User: How can a nanobody grip a largely helical surface where greasy side chains lie among charged ones? It has to bury the first kind without stranding the second. The target is a DUF5133 domain-containing protein from Streptomyces.

Target: MLLPDRNTVDRLLRHYRAQERTVLARPCDLSALRRFEDTAYTLCVLMGERSARAAVRAAERYVTGNRAPARPALEGLPGA

Starting nanobody: QVQLVESGGGMVQPGGSLRLSCAASGFTISSYIMSWVRRAPGKGPEWVSYIFRRFGITLYADSVKGRFTISRDNAKNTLYLQMNSLKPEDTALYYCARDDYDRNAMIYWGQGTQVTVSS

Backbone model:
Amino acid sequence: MLLPDRNTVDRLLRHYRAQERTVLARPCDLSALRRFEDTAYTLCVLMGERSARAAVRAAERYVTGNRAPARPALEGLPGA
Amino acid sequence: QVQLVESGGGMVQPGGSLRLSCAASGFTISSYIMSWVRRAPGKGPEWVSYIFRRFGITLYADSVKGRFTISRDNAKNTLYLQMNSLKPEDTALYYCARDDYDRNAMIYWGQGTQVTVSS
């Protein structure tokens, strides 16, 4: 099992938060909605979580505590 | 024929709760980003919540965060908005909306359901 790079997780978390703000500020910007969904999806996969909320919390812990994700990034994700 | 039909509105006292429903037909709600939009008297539309296609991704406007919960039942093709701790400023006509970002950049919505929060 490979651990994700902390800097990559940190950058993705910052993108998630910035894109969250963008969607709220421009609700009819469909490209912003897509970007936010893609970032949230990537974070879920990277952190091995089934929800964006759990993925964000796991990423926050990982960046500050250098801990492994709750499960392997590629296994157990909700179906596409 | 895409149709969205909102229901569940009504009058409620401050601090109360309501659950709005949106029955969708002509498309599968899990294939689209769905949202709740409200329009207060004399105001423009405000997007209060989104539910995305995958992974339980949801988003809330700061004005409703912690009080409202968006959800869906894919078997019933129905979108919900659970509204708790209601305030007079939540008084509005509430619409469910389908954001069609794939091809047409169009937003589809129904006729709305009225929510009135008053003493």

Advisor: Every structure and outcome here is a prediction, with no binding measurement behind it. Numbering is sequential along each chain, not by an antibody scheme, and mutations are always in the binder.

User: What does L59F do in the first round?

Advisor: L59 is in CDR2, and its contacts are unknown because the starting design has no reliable placement on the target. The variant ranks lower. It cannot be placed either, so contacts offer no explanation, and the start remains the current lead.

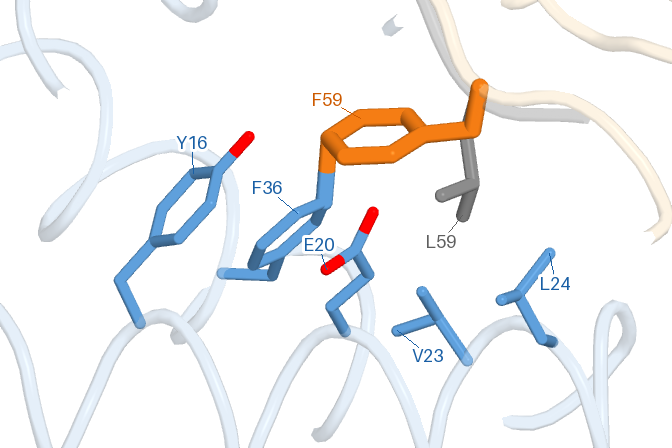
L59F near target E20, V23 and F36, with the old side chain gray, the new one orange and target residues blue. Here and below, any dashes link polar atoms that lie close in one sampled model; the text goes by what most predictions agree on, which may be fewer bonds.

User: And Y101A?

Advisor: Y101, in CDR3, likewise has no assignable partners. The variant is far more likely to bind, by the model, and becomes the current lead. A101 only grazes target L30, so the gain probably comes from removing an obstructive ring.

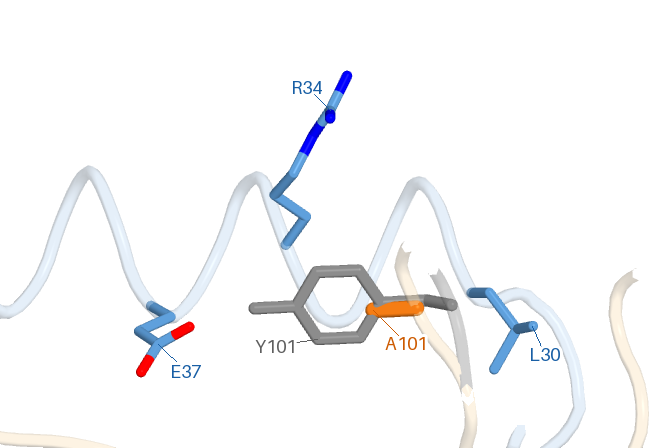
Y101A beside target L30, R34 and E37.

User: With A101 in place, what about F55W?

Advisor: F55, in CDR2, rests against target Y41, C44 and R50. The variant ranks about level and is not kept. Tryptophan holds those partners and adds target P78, but the extra surface apparently earns little.

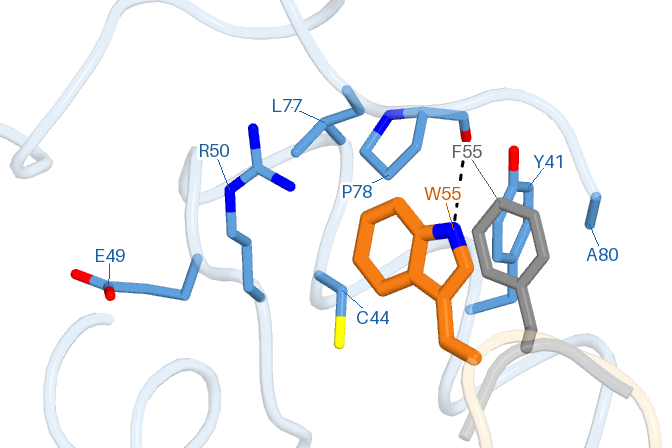
F55W among target Y41, C44, R50 and P78.

User: How does Y50E fare?

Advisor: Y50, in CDR2, lies against target V23 and L33. Predicted affinity decreases sharply. The binder loses its defined placement, plausibly because a carboxylate is costly to bury against hydrocarbon side chains.

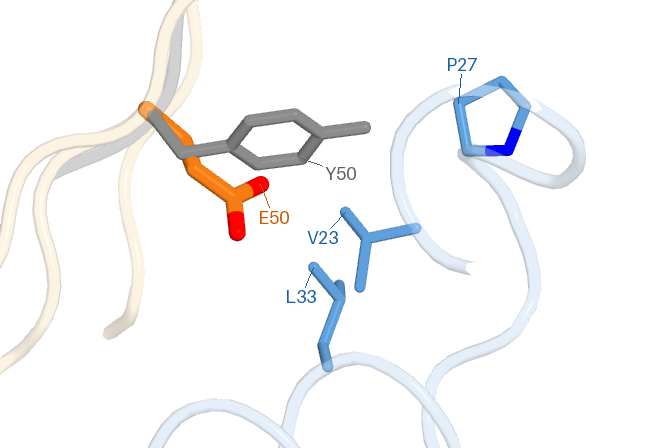
Y50E laid onto the earlier pose, near target V23, P27 and L33.

User: What happens with R53N?

Advisor: R53, in CDR2, meets target E37 through packing, a salt bridge and a backbone hydrogen bond. The variant scores about the same, and the current lead stands. N53 hydrogen-bonds to target R34. Binder F55 and A101 gain packing against target E37 and L30 respectively, while binder R54 leaves target Y41. These changes may cancel out.

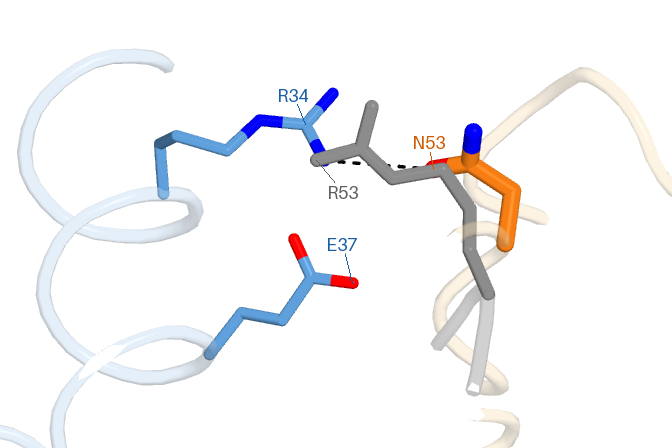
R53N with target R34 and E37.

User: And F55Y?

Advisor: This adds a hydroxyl to the ring touching target Y41, C44 and R50. The result is a poorer predicted binder. Y55 retains only Y41, although binder I57 picks up target A52. The hydroxyl may fit badly here and displace the ring.

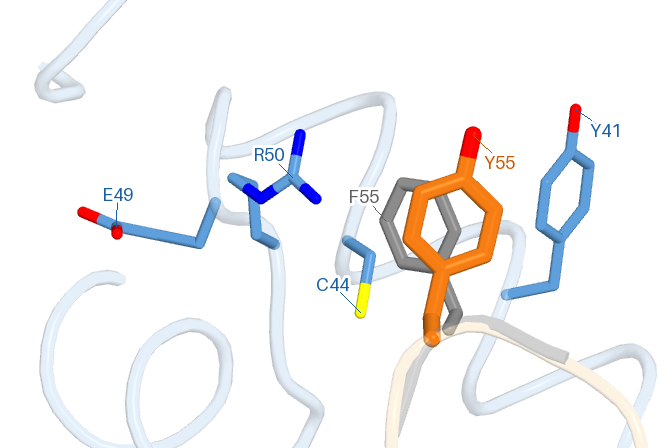
F55Y near target Y41, C44 and R50.

User: What about F52N?

Advisor: F52, in CDR2, nestles against target L33, F36 and E37. The variant scores far below the current lead. No dependable complex emerges, suggesting that a small polar amide cannot replace the ring covering this largely hydrophobic patch.

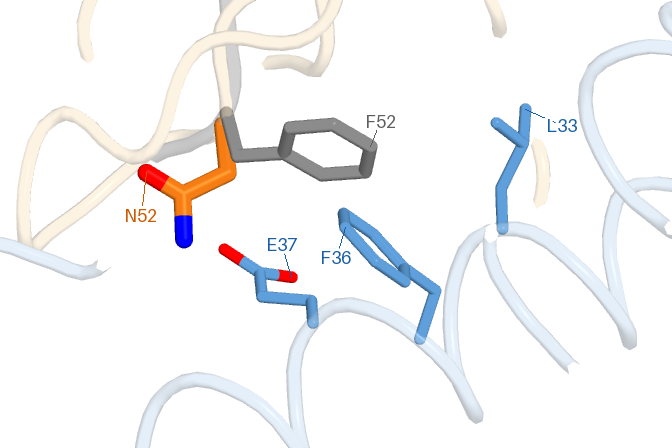
F52N overlaid on the earlier pose, with target L33, F36 and E37.

User: How does I33W compare?

Advisor: Binder I33, in CDR1, lightly brushes target L33 and E37. The variant ranks far lower. Its placement is uncertain, perhaps because the indole needs more room than the interface allows.

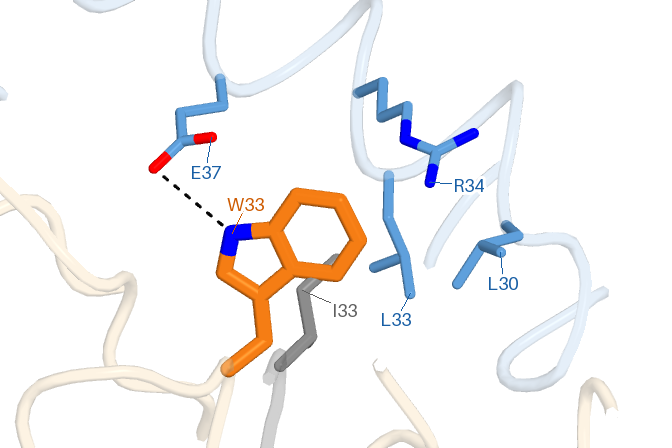
I33W near target L30, L33, R34 and E37.

User: What does R53V do?

Advisor: It replaces the arginine paired with target E37. The design is much less likely to bind, by the model, and has no settled pose. Since asparagine is tolerated, losing the salt bridge is an unlikely sole cause. Valine's side chain cannot hydrogen-bond, and its branching may strain the loop.

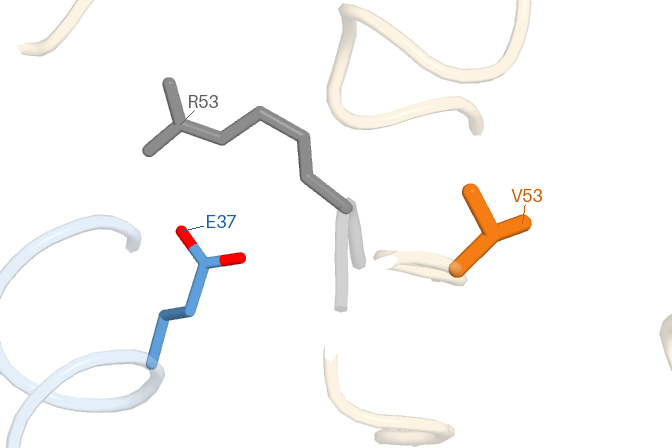
R53V laid onto the earlier pose, beside target E37.

User: And I107A?

Advisor: I107, in CDR3, leans on target C28. Predicted affinity increases, making Y101A/I107A the current lead. A107 has no persistent target contact, so contacts do not explain the gain, though a smaller residue might let the loop settle.

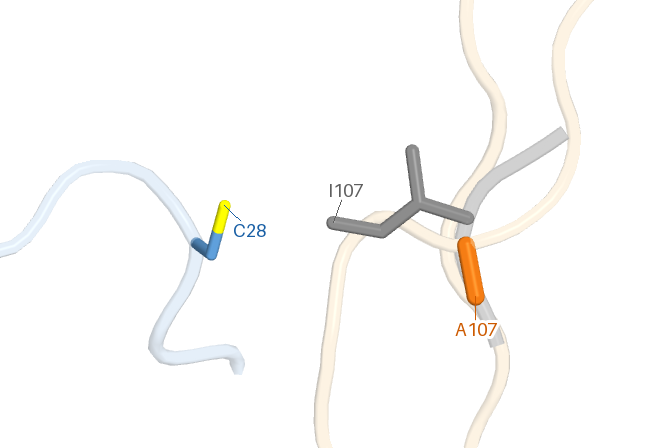
I107A beside target C28.

User: What comes of A105G on that background?

Advisor: A105, in CDR3, skims target C28 and L30. The rank hardly moves, and alanine stays. Glycine skims the same pair. Binder R54 loses packing against target E37, and binder N104 loses a hydrogen bond to the target's S31 backbone, apparently at little cost.

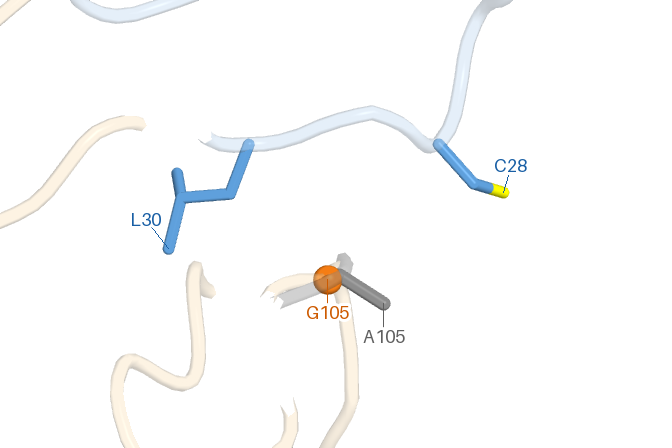
A105G near target C28 and L30.

User: And A105L?

Advisor: This enlarges the same alanine at the fringe of target C28 and L30. Predicted affinity is essentially unchanged, so it is not carried forward. Leucine also makes only glancing contact, suggesting that this side chain stays mostly outside the interface.

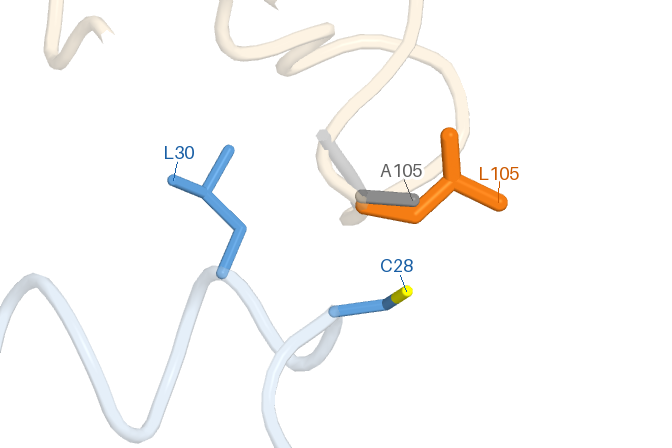
A105L near target C28 and L30.

User: How about D99E?

Advisor: D99, in CDR3, sits against target L30. The variant scores level with the current lead, which stands. E99 keeps that contact and forms a salt bridge with target R34, but binder N104 loses its backbone hydrogen bond with target L30. One may offset the other.

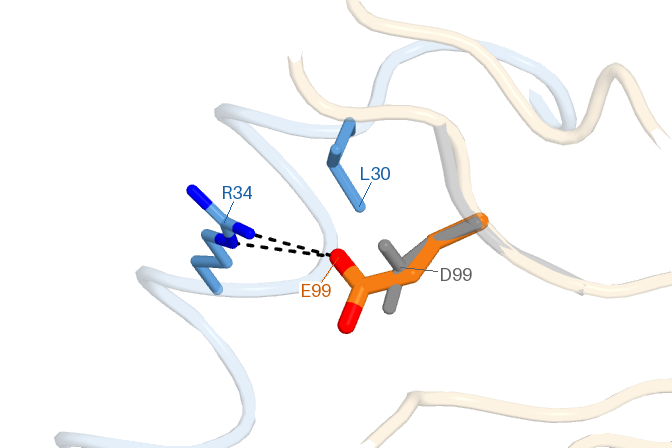
D99E with target L30 and R34, the old binder laid onto the new pose.

User: What does F55P do?

Advisor: In the current lead, F55 touches target Y41 and C44. The variant is a better predicted binder and takes over. P55 meets target G79, and binder G56 gains a backbone-to-backbone hydrogen bond with target A52. Binder R54 gives up its packing against target E37 and its salt bridges with E37 and D38. Proline may fix the turn in a shape that repays those losses.

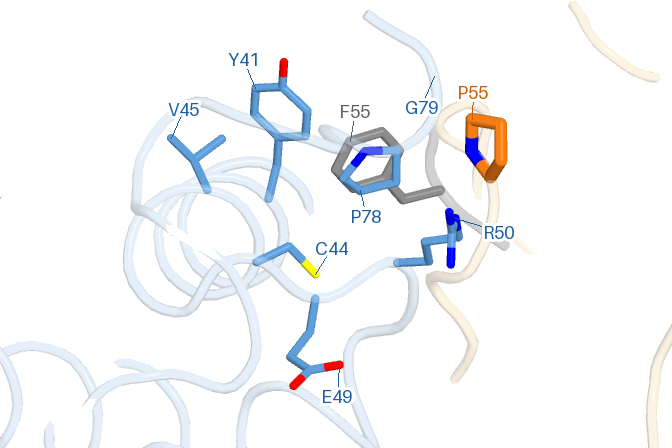
F55P among target Y41, C44, P78 and G79.

User: With P55 kept, what about I57W?

Advisor: I57, in CDR2, fits against target A40 and Y41. The variant scores far below the current lead. It cannot be placed with confidence, probably because the indole overfills a snug site.

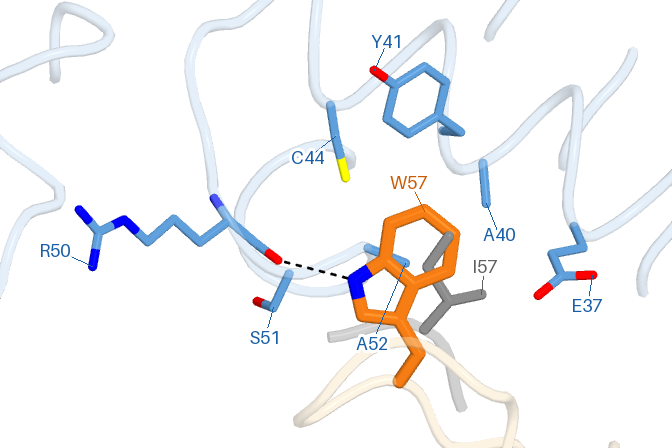
I57W near target E37, A40, Y41 and A52.

User: And I57L?

Advisor: This keeps the size of the side chain against target A40 and Y41 but moves its branch. Predicted affinity decreases steeply. L57 touches target E37, A40 and A52, leaving Y41. Binder R54 regains packing against target E37, but binder G56 loses its hydrogen bond with target A52. Isoleucine's particular shape seems to matter, beyond its hydrophobicity.

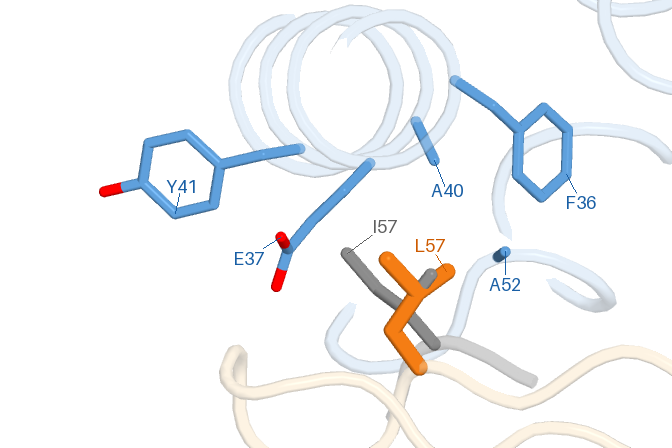
I57L among target E37, A40, Y41 and A52.

User: Which design ranks highest overall?

Advisor: F55P/Y101A/I107A, which ranks far above the start and has a confidently predicted interface.

Its sequence: QVQLVESGGGMVQPGGSLRLSCAASGFTISSYIMSWVRRAPGKGPEWVSYIFRRPGITLYADSVKGRFTISRDNAKNTLYLQMNSLKPEDTALYYCARDDADRNAMAYWGQGTQVTVSS

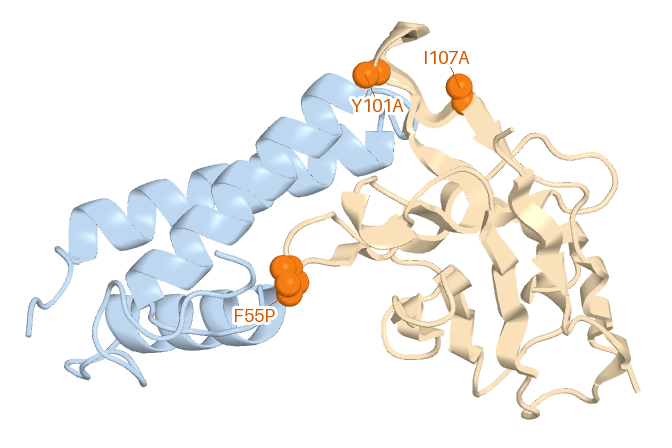
The whole final complex, target pale blue and binder pale orange, with the F55P/Y101A/I107A side chains as orange spheres.

User: So what does this target want from a binder?

Advisor: The predictions favor a closely fitted hydrophobic core built on CDR2. Aromatic Y50 and F52 cover target V23, L33 and F36, and isoleucine at 57 fits target A40 and Y41. Binder I33 and L59 flank the aromatics and are preferred to the larger rings tried there. Position 53 suits a polar side chain, arginine or asparagine, and 55 favors proline, with neighbouring G56 bonding to the target backbone.

In CDR3, the predictions favor alanine at 101 and 107, while 105 tolerates different sizes. Binder N104 and M106 make backbone hydrogen bonds with target L30 and C28. In the framework, W47 lies against target P27 and C28, and K65 pairs with target E20. No round mutates these four binder positions.

By the model, the things to avoid are acidic or small polar replacements for the core aromatics, tryptophan at 33 or 57, leucine at 57, valine at 53 and tyrosine at 55. An added contact or salt bridge does not by itself promise higher predicted affinity.